The target is a Roadblock/LAMTOR2 domain-containing protein from Thermofilum.

Target sequence: MLLSAAGNKARVVVMETALKAVLSRARGFKALAVVRGKKPYVAGELDEGVLYKVDELFAFITSTFKQLKGGSVRVILAEYEGRGLVFVKLGFESYMVALYTDLPLGAAYYEARRMAREIAPLLGVI

Starting minibinder sequence: QEEEKKKFFRQVRRLFKKLFKDLYGDEDPDEEEEKLFKNPPSGYSFEGNGLTIYFFVDPDDKLEAQ

This is the structural model for those sequences.
């Protein structure tokens, strides 16, 4: 690792800028977060304290689902009264979480997968 | 097996409803009832009391699941 503390700050700024740009192009999404090795990066209206609870829930779901021989969960989509959350696994300890409102399931799924495809390469470079 | 799956999905449903309260400020309905359990082509889904959850799995990862 050749990066300094100033280099780490630059990587955070790059990630946050990218997330804001991706979110601005996604109709119906209010917030977007990426968790990489327990470090969150957030754009939009999503409290980091709540994101910690999301992280614990998805860790529970993915491990238990595997124990029940359900396979490796790639995407979880939950919707309640026209509002929803999409979890997309990006890598071993990396995933994206997005919040949406008033979208059909297919649209929310498609857009979340598109956003994840735009974000995943950034995790490998940054 | 089926009882463990039902308990798991019931717990997941309850946890998601609590999470949505924190995320969106929704009221937490007291009624919990298992209505419908469907298996889409690439995963699982269920719904009840206005909550719908879909699980999409990687078909290739099924060969490595233990």
């Amino acid at each position: 690792m050749l990066l300094s503390a100033a280099g780490n700050k630059a990587r955070v700024v790059v990630m946050e800028t990218a997330l804001k740009a991706v979110l601005s192009r996604a109709r119906g999404f209010k917030a977007l977060a990426v968790v990489r090795g327990k470090k969150p990066y957030v754009a939009g209206e999503l409290d980091e304290g709540v994101l910690y609870k999301v992280d614990e829930l998805f860790a529970f779901i993915t491990s238990t689902f595997k124990q029940l021989k359900g396979g490796s969960v790639r995407v979880i989509l939950a919707e309640y009264e026209g509002r929803g959350l999409v979890f997309v696994k990006l890598g071993f300890e990396s995933y994206m979480v997005a919040l949406y409102t008033d979208l059909p399931l297919g649209a929310a799924y498609y857009e979340a997968r598109r956003m994840a495809r735009e974000i995943a390469p950034l995790l490998g470079v940054i | 097996q089926e009882e463990e799956k039902k308990k798991f999905f019931r717990q997941v449903r309850r946890l998601f409803k609590k999470l949505f309260k924190d995320l969106y400020g929704d009221e937490d309905p007291d009624e919990e009832e298992e209505k419908l359990f469907k298996n889409p082509p690439s995963g699982y889904s269920f719904e009840g009391n206005g909550l719908t959850i879909y699980f999409f799995v990687d078909p290739d990862d099924k060969l490595e699941a233990q």

All structures and binding changes described here are computational predictions, not laboratory measurements.

## Variant 1

Variant D26N/Y54F shows essentially no change in predicted affinity, so the starting sequence remains the working design. Binder loop residue 26 stays against target Y80 but, without its charge, loses the salt bridge to target R83. On binder strand 3, F54 keeps its backbone hydrogen bond to target L77 while giving up side-chain contact with it. Neither lost interaction appears essential.

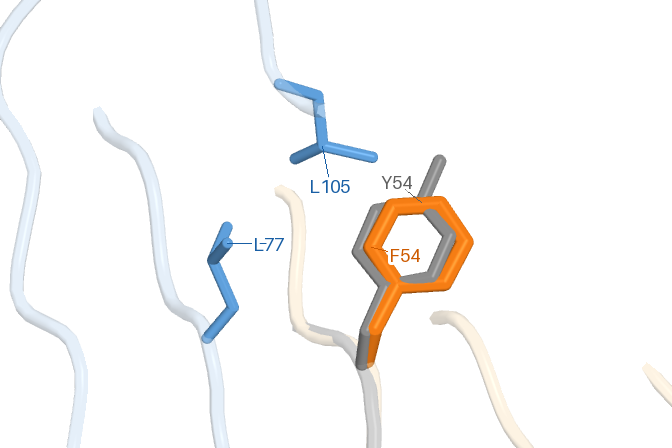
Y54F beside target L77 and L105, with the old side chain gray, the new one orange and target residues blue. These views use one predicted model apiece and draw its polar contacts as dashes; the text follows the consensus of the predictions, so the two can differ.

## Variant 2

With Y24W/P29Q/Y54F, binding is expected to stay level with the working design, which is retained. On binder helix 1, tryptophan trades the tyrosine's hydrogen bonds to the backbone of target G84 and Y100 for packing against target G84 and L99. Binder Q29 leaves target Y80, and F54 behaves as before. The added burial may offset these losses.

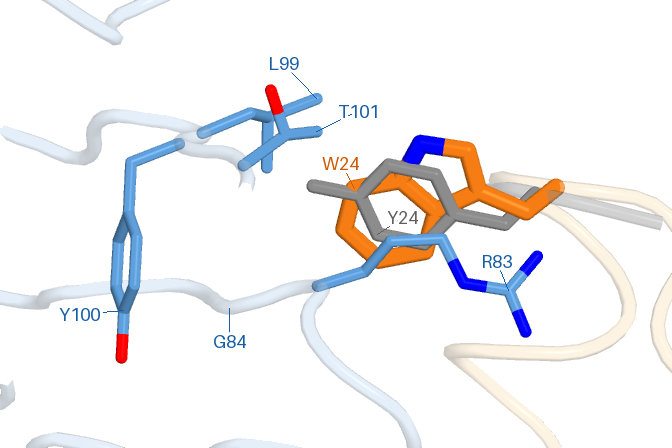
Y24W among target R83, G84, L99 and Y100.

## Variant 3

The F20V/D61R variant is predicted to bind worse and is set aside. Binder F20, on helix 1, normally rests against target A78, E79, Y80 and G84, while D61, on helix 2, meets target S72. The variant cannot be placed reliably, so its contacts are unknown, although valine is plausibly too small to cover the ring's footprint.

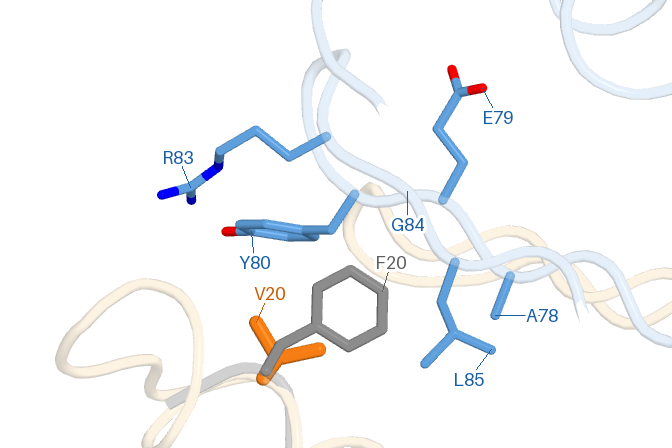
F20V facing target A78, E79, Y80 and G84.

## Variant 4

Y54L/F55L/F56E produces tighter modelled binding, and all three strand 3 replacements enter the working design. Binder E56 preserves the backbone pairing with target R74 and V75, adding salt bridges to target R74 and R113 and a hydrogen bond to target Y109. Binder L55 still meets target I61, F65 and I76, and L54 stays paired with target L77. A carboxylate between two arginines is an attractive explanation, although it is not tested alone.

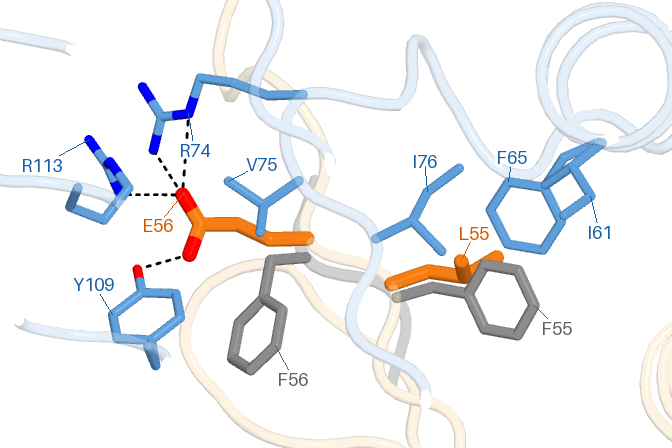
F56E and F55L with target I61, F65, R74, Y109 and R113.

## Variant 5

The prediction is that N49K/L55F leaves binding about unchanged, and neither replacement is kept. Binder loop residue 49 only grazes target Y80 in either form. The restored binder F55 contacts target I61, F65 and I76 just as leucine does, suggesting that this hydrophobic patch accepts both.

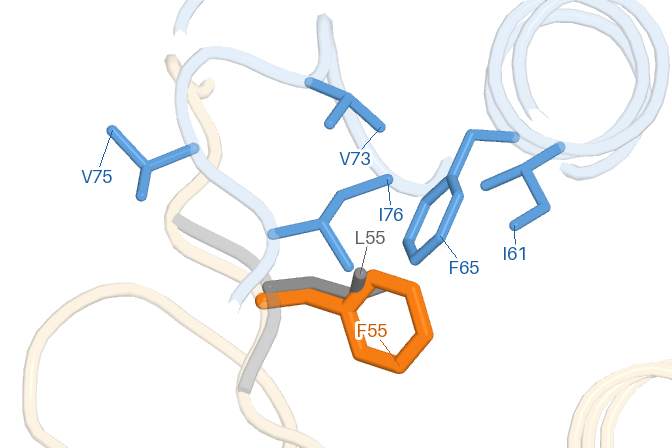
L55F against target I61, F65 and I76.

## Variant 6

Variant S45M/L51I shows a gain in computed affinity and becomes the working design. Binder residue 45, on strand 2, has no lasting target contact before or after, and I51, on strand 3, lies against target Y80 as leucine did. Elsewhere, binder L55 exchanges target I61 and I76 for V73, and binder D61 gains contact with target S72. These shifts do not clearly explain the improvement.

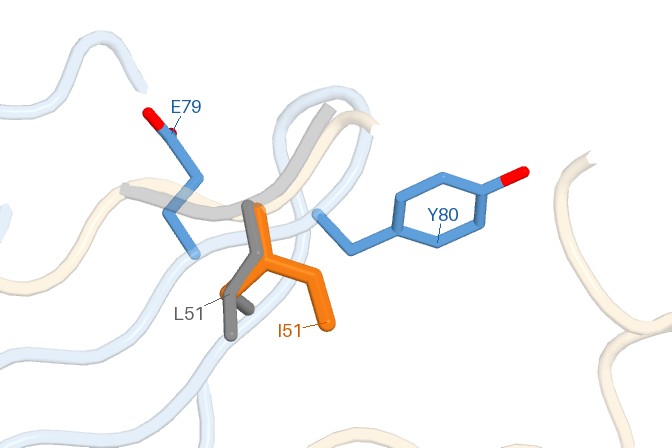
L51I next to target E79 and Y80.

## Variant 7

With F8Q/E56W, binding is expected to decrease sharply, and the working design stands. No dependable binding mode emerges. Glutamine removes the helix 1 ring that sits among target I61, T64, F65 and L68, while tryptophan removes the charge that pairs with target R113. Either loss could contribute.

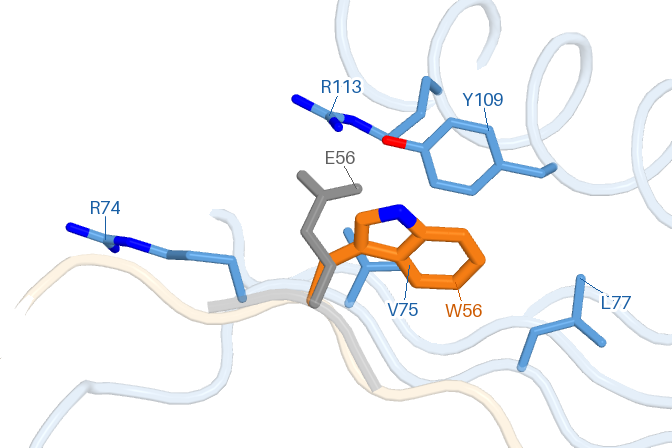
E56W near target R74, Y109 and R113.

## Variant 8

The D26I/G43K/V57I variant is predicted to bind about equally and is not adopted. Binder I26 replaces the salt bridge to target R83 with nonpolar contact, still touching target Y80. Binder I57, on strand 3, additionally reaches target G70, and K43, on strand 2, merely brushes target Y109.

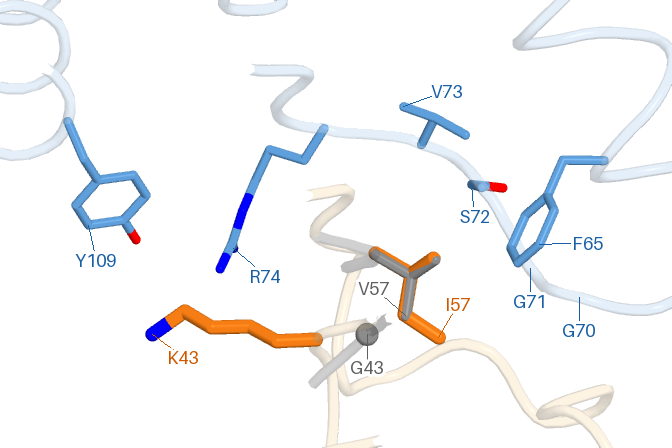
V57I and G43K with target F65, G70, G71, S72 and Y109.

## Variant 9

Q1F/L23Y/L55V produces much weaker modelled binding and is discarded. On helix 1, binder Y23 still meets target V50 and L99, but a hydrogen bond to the backbone of target E45 replaces the one to target K30. Binder F1 settles against target L68 as F8 loses that contact, while V55 retains target F65 and V73. A bulky, polar residue 23 or a displaced F8 might be responsible.

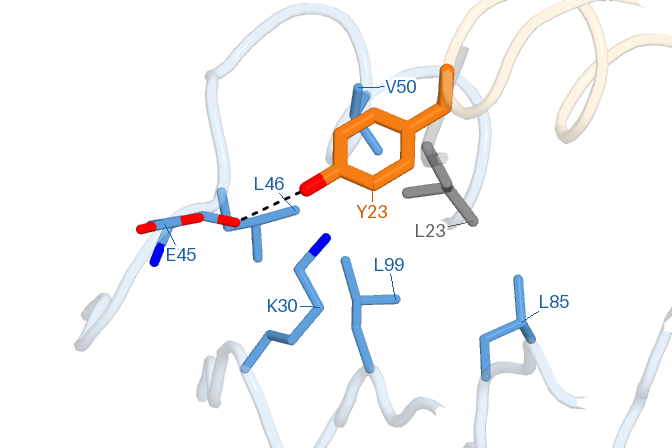
L23Y among target K30, E45, V50 and L99.

## Variant 10

The prediction is that Q1S/F8H/D22S/L23F greatly weakens binding, so the working design is unchanged. The complex is too uncertain to show new contacts. Histidine makes binder position 8 more polar opposite target I61, F65 and L68, serine cannot form the salt bridge from binder D22 to target K53, and phenylalanine may crowd target V50 and L99. These effects cannot be separated.

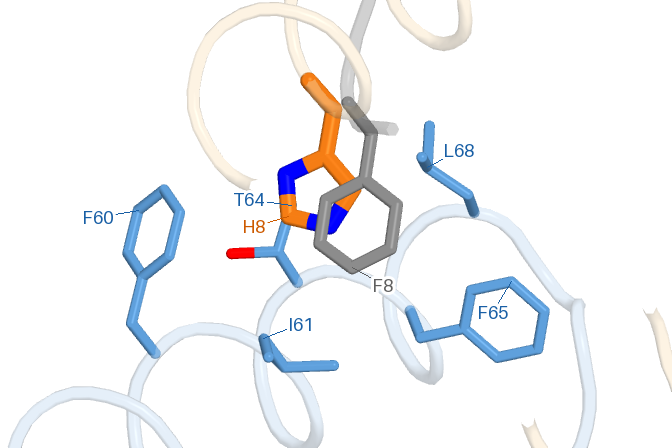
F8H facing target F60, I61, T64, F65 and L68.

## Variant 11

Variant D26I/D30K/V57I shows a gain in predicted affinity and is carried forward. Binder I26 again lies against target Y80 and R83, and I57 contacts target F65 and G71. Binder loop residue 30, previously free, now lightly touches target Y80 and E81. Because D26I and V57I give no gain alongside G43K, reversing the charge near acidic target E81 may matter, though D30K is not strictly isolated.

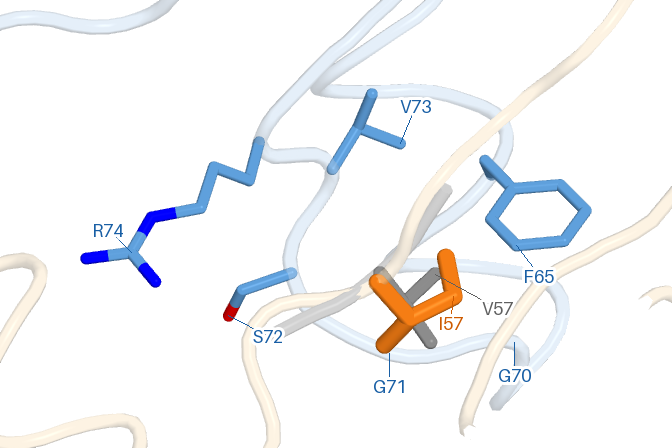
V57I beside target F65, G70, G71 and S72.

## Variant 12

With F9L/Q11P/L19Y/I51V, binding is expected to fall far below that of the working design, which is retained. The original binder residues contact target F65, F60, V54 and Y80, respectively, but the variant has no trustworthy placement. Proline may disrupt helix 1, and tyrosine may fit poorly against target V54.

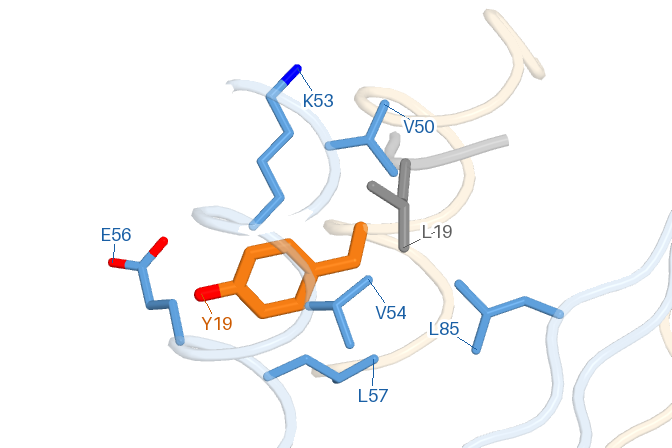
L19Y near target V50, K53, V54 and L57.

## Variant 13

The K21Y/L23I/D28K/P29L variant is predicted to bind better and becomes the working design. In the binder loop, K28 gains a backbone hydrogen bond to target Y80, L29 maintains contact with that ring, and K30 now forms a salt bridge with target E81. Binder I23 keeps target V50 and L99 but loses the hydrogen bond to target K30; residue 21 remains outside the interface. Removing a proline and an acid may let the loop settle more closely.

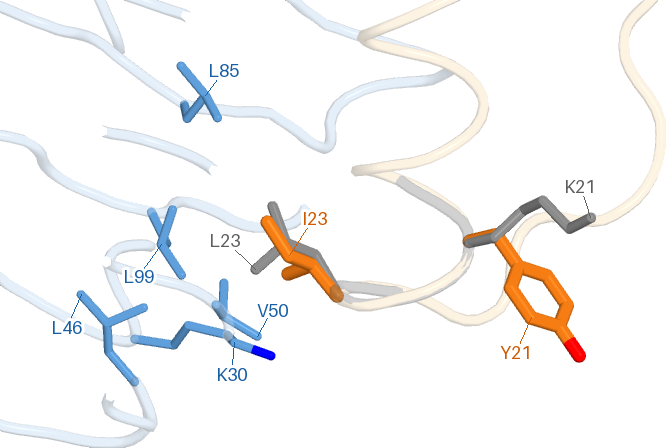
L23I and K21Y with target K30, V50, L85 and L99.

## Variant 14

K30L/G50Y/L54A/E56Y produces far weaker modelled binding and is dropped. Binder L30 loses the salt bridge to target E81, and Y56 loses both the salt bridge to target R113 and the hydrogen bond to target Y109. Binder Y50 only skims target E79 and Y80, while A54 stays paired with target L77. Since backbone pairing survives, the lost charge pairs are a likely cause.

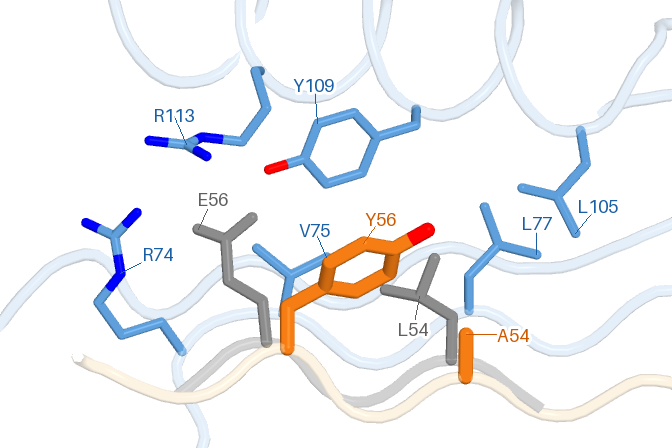
E56Y and L54A with target R74, L77, Y109 and R113.

## Variant 15

The prediction is that L15R/F16I strengthens binding, and both helix 1 replacements are kept. Binder R15 contacts target L57 and F60 as leucine did, presumably through its aliphatic stem. The smaller I16 retains target L57 and A78 but releases I61, I76 and L85. Meanwhile binder F8, F20 and P59 gain target F60, L85 and R74, respectively, so the helix may seat better with less bulk at position 16.

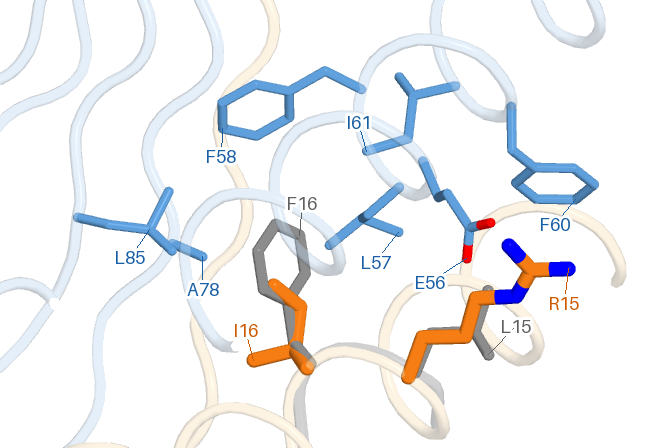
F16I and L15R against target L57, F60, I61 and A78.

## Variant 16

Variant I23T/I53F/L54F shows a large loss in computed affinity and is rejected. Binder T23 loses target L99. On strand 3, F53 newly reaches target I61 and I76, and F54 lies against target L77 and Y109, yet binder F8, F9 and I16 lose target L68, F65 and L57, respectively. Given that F54 appears tolerated earlier, F53 wedging helix 1 away, or the smaller, polar T23, seems more suspect.

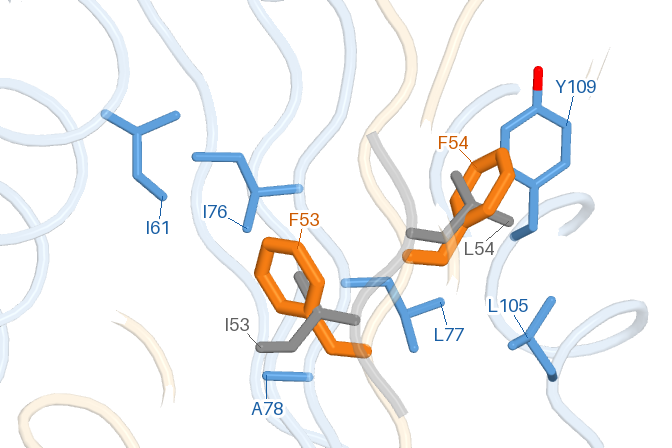
L54F and I53F with target I61, I76, L77 and Y109.

## Variant 17

With I23M/E56W, binding is expected to decrease, and the working design stands. Binder M23 adds target L85 and W56 adds target L77, but the salt bridges to target R74 and R113 and the hydrogen bond to target Y109 disappear. Extra hydrophobic contact apparently fails to compensate. The steeper predicted loss with F8Q/E56W also hints that binder F8 matters.

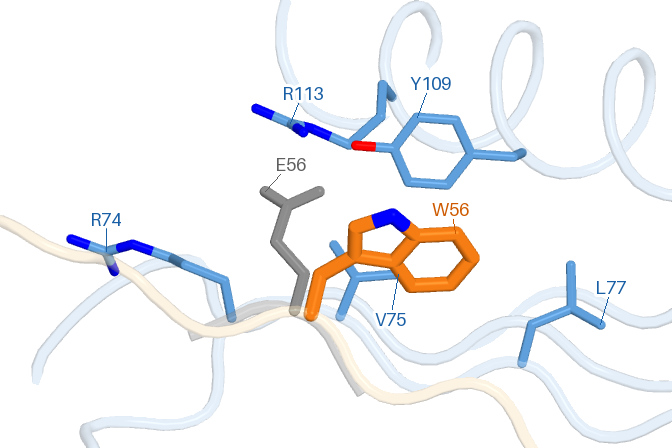
E56W among target R74, V75, L77, Y109 and R113.

## Variant 18

The G50I/L54W variant is predicted to bind much worse and is not kept. Binder I50 presses against target Y80, and W54 against target L77 and Y109. However, binder K28 loses its hydrogen bond to target Y80, and Q11 and I16 lose target F60 and L57, respectively. The loop before strand 3 may need glycine's flexibility, or the added bulk may shift the binder.

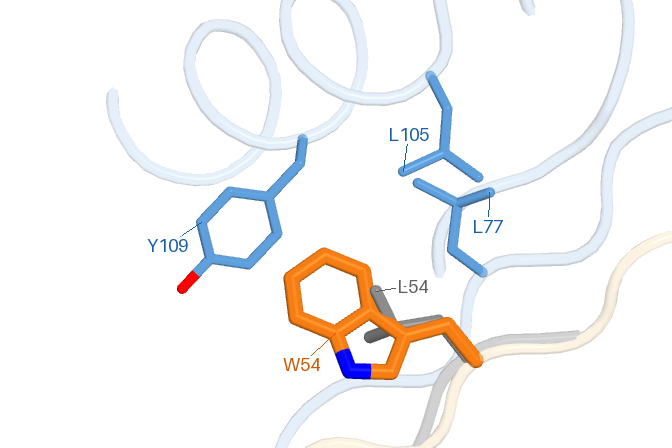
L54W beside target L77, L105 and Y109.

## Variant 19

Q1D/I26T/D58L/D61M produces far weaker modelled binding and is set aside, with no reliable arrangement of the complex. In the working design, binder D58 forms a salt bridge with target R74, and D61 hydrogen-bonds to target S72. Nonpolar side chains are ill suited to either role, and threonine may cover target Y80 and R83 less well than isoleucine.

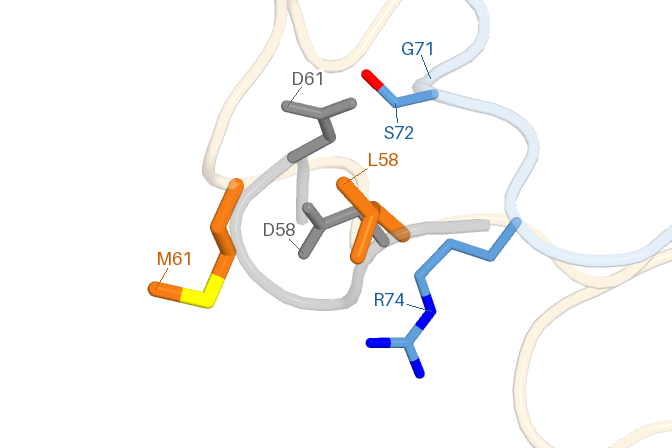
D58L and D61M near target G71, S72 and R74.

## Final design

The best design is variant 15, predicted to bind far better than the start, with a confidently modelled interface. It carries L15R, F16I, K21Y, L23I, D26I, D28K, P29L, D30K, S45M, L51I, Y54L, F55L, F56E and V57I.

Final sequence: QEEEKKKFFRQVRRRIKKLFYDIYGIEKLKEEEEKLFKNPPSGYMFEGNGITILLEIDPDDKLEAQ

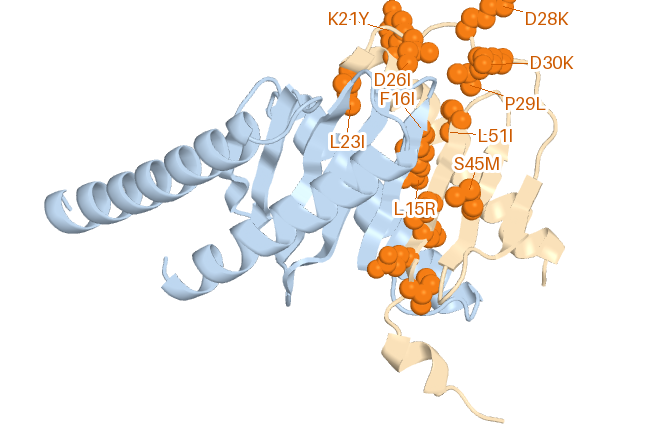
The final complex, with the target pale blue, the binder pale orange and side chains that differ from the start as orange spheres.

Because replacements always come in groups, preferences at single positions are inferences. The predictions favor a largely hydrophobic face on binder helix 1: F8 against target F60, I61, F65 and L68, F20 against target A78 and Y80, and aliphatic residues at 16, 19 and 23 facing target L57, V54 and V50.

They also favor a binder strand whose backbone pairs with the target between S72 and E79, with leucine or phenylalanine at 55 and isoleucine or valine at 57 toward target F65. Matched polar groups complete the interface: binder E56 with target R74, Y109 and R113, binder D58 and D61 with target R74 and S72, and binder K30 with target E81. Aliphatic binder residues at 26, 29 and 51 suit target Y80.

The predictions disfavor variants with a polar residue at binder position 8, a small one at 20, an aromatic at 23 or proline within helix 1. They likewise argue against removing the acids at 56, 58 and 61, or adding bulk at 50 and 53, even where larger side chains make new contacts.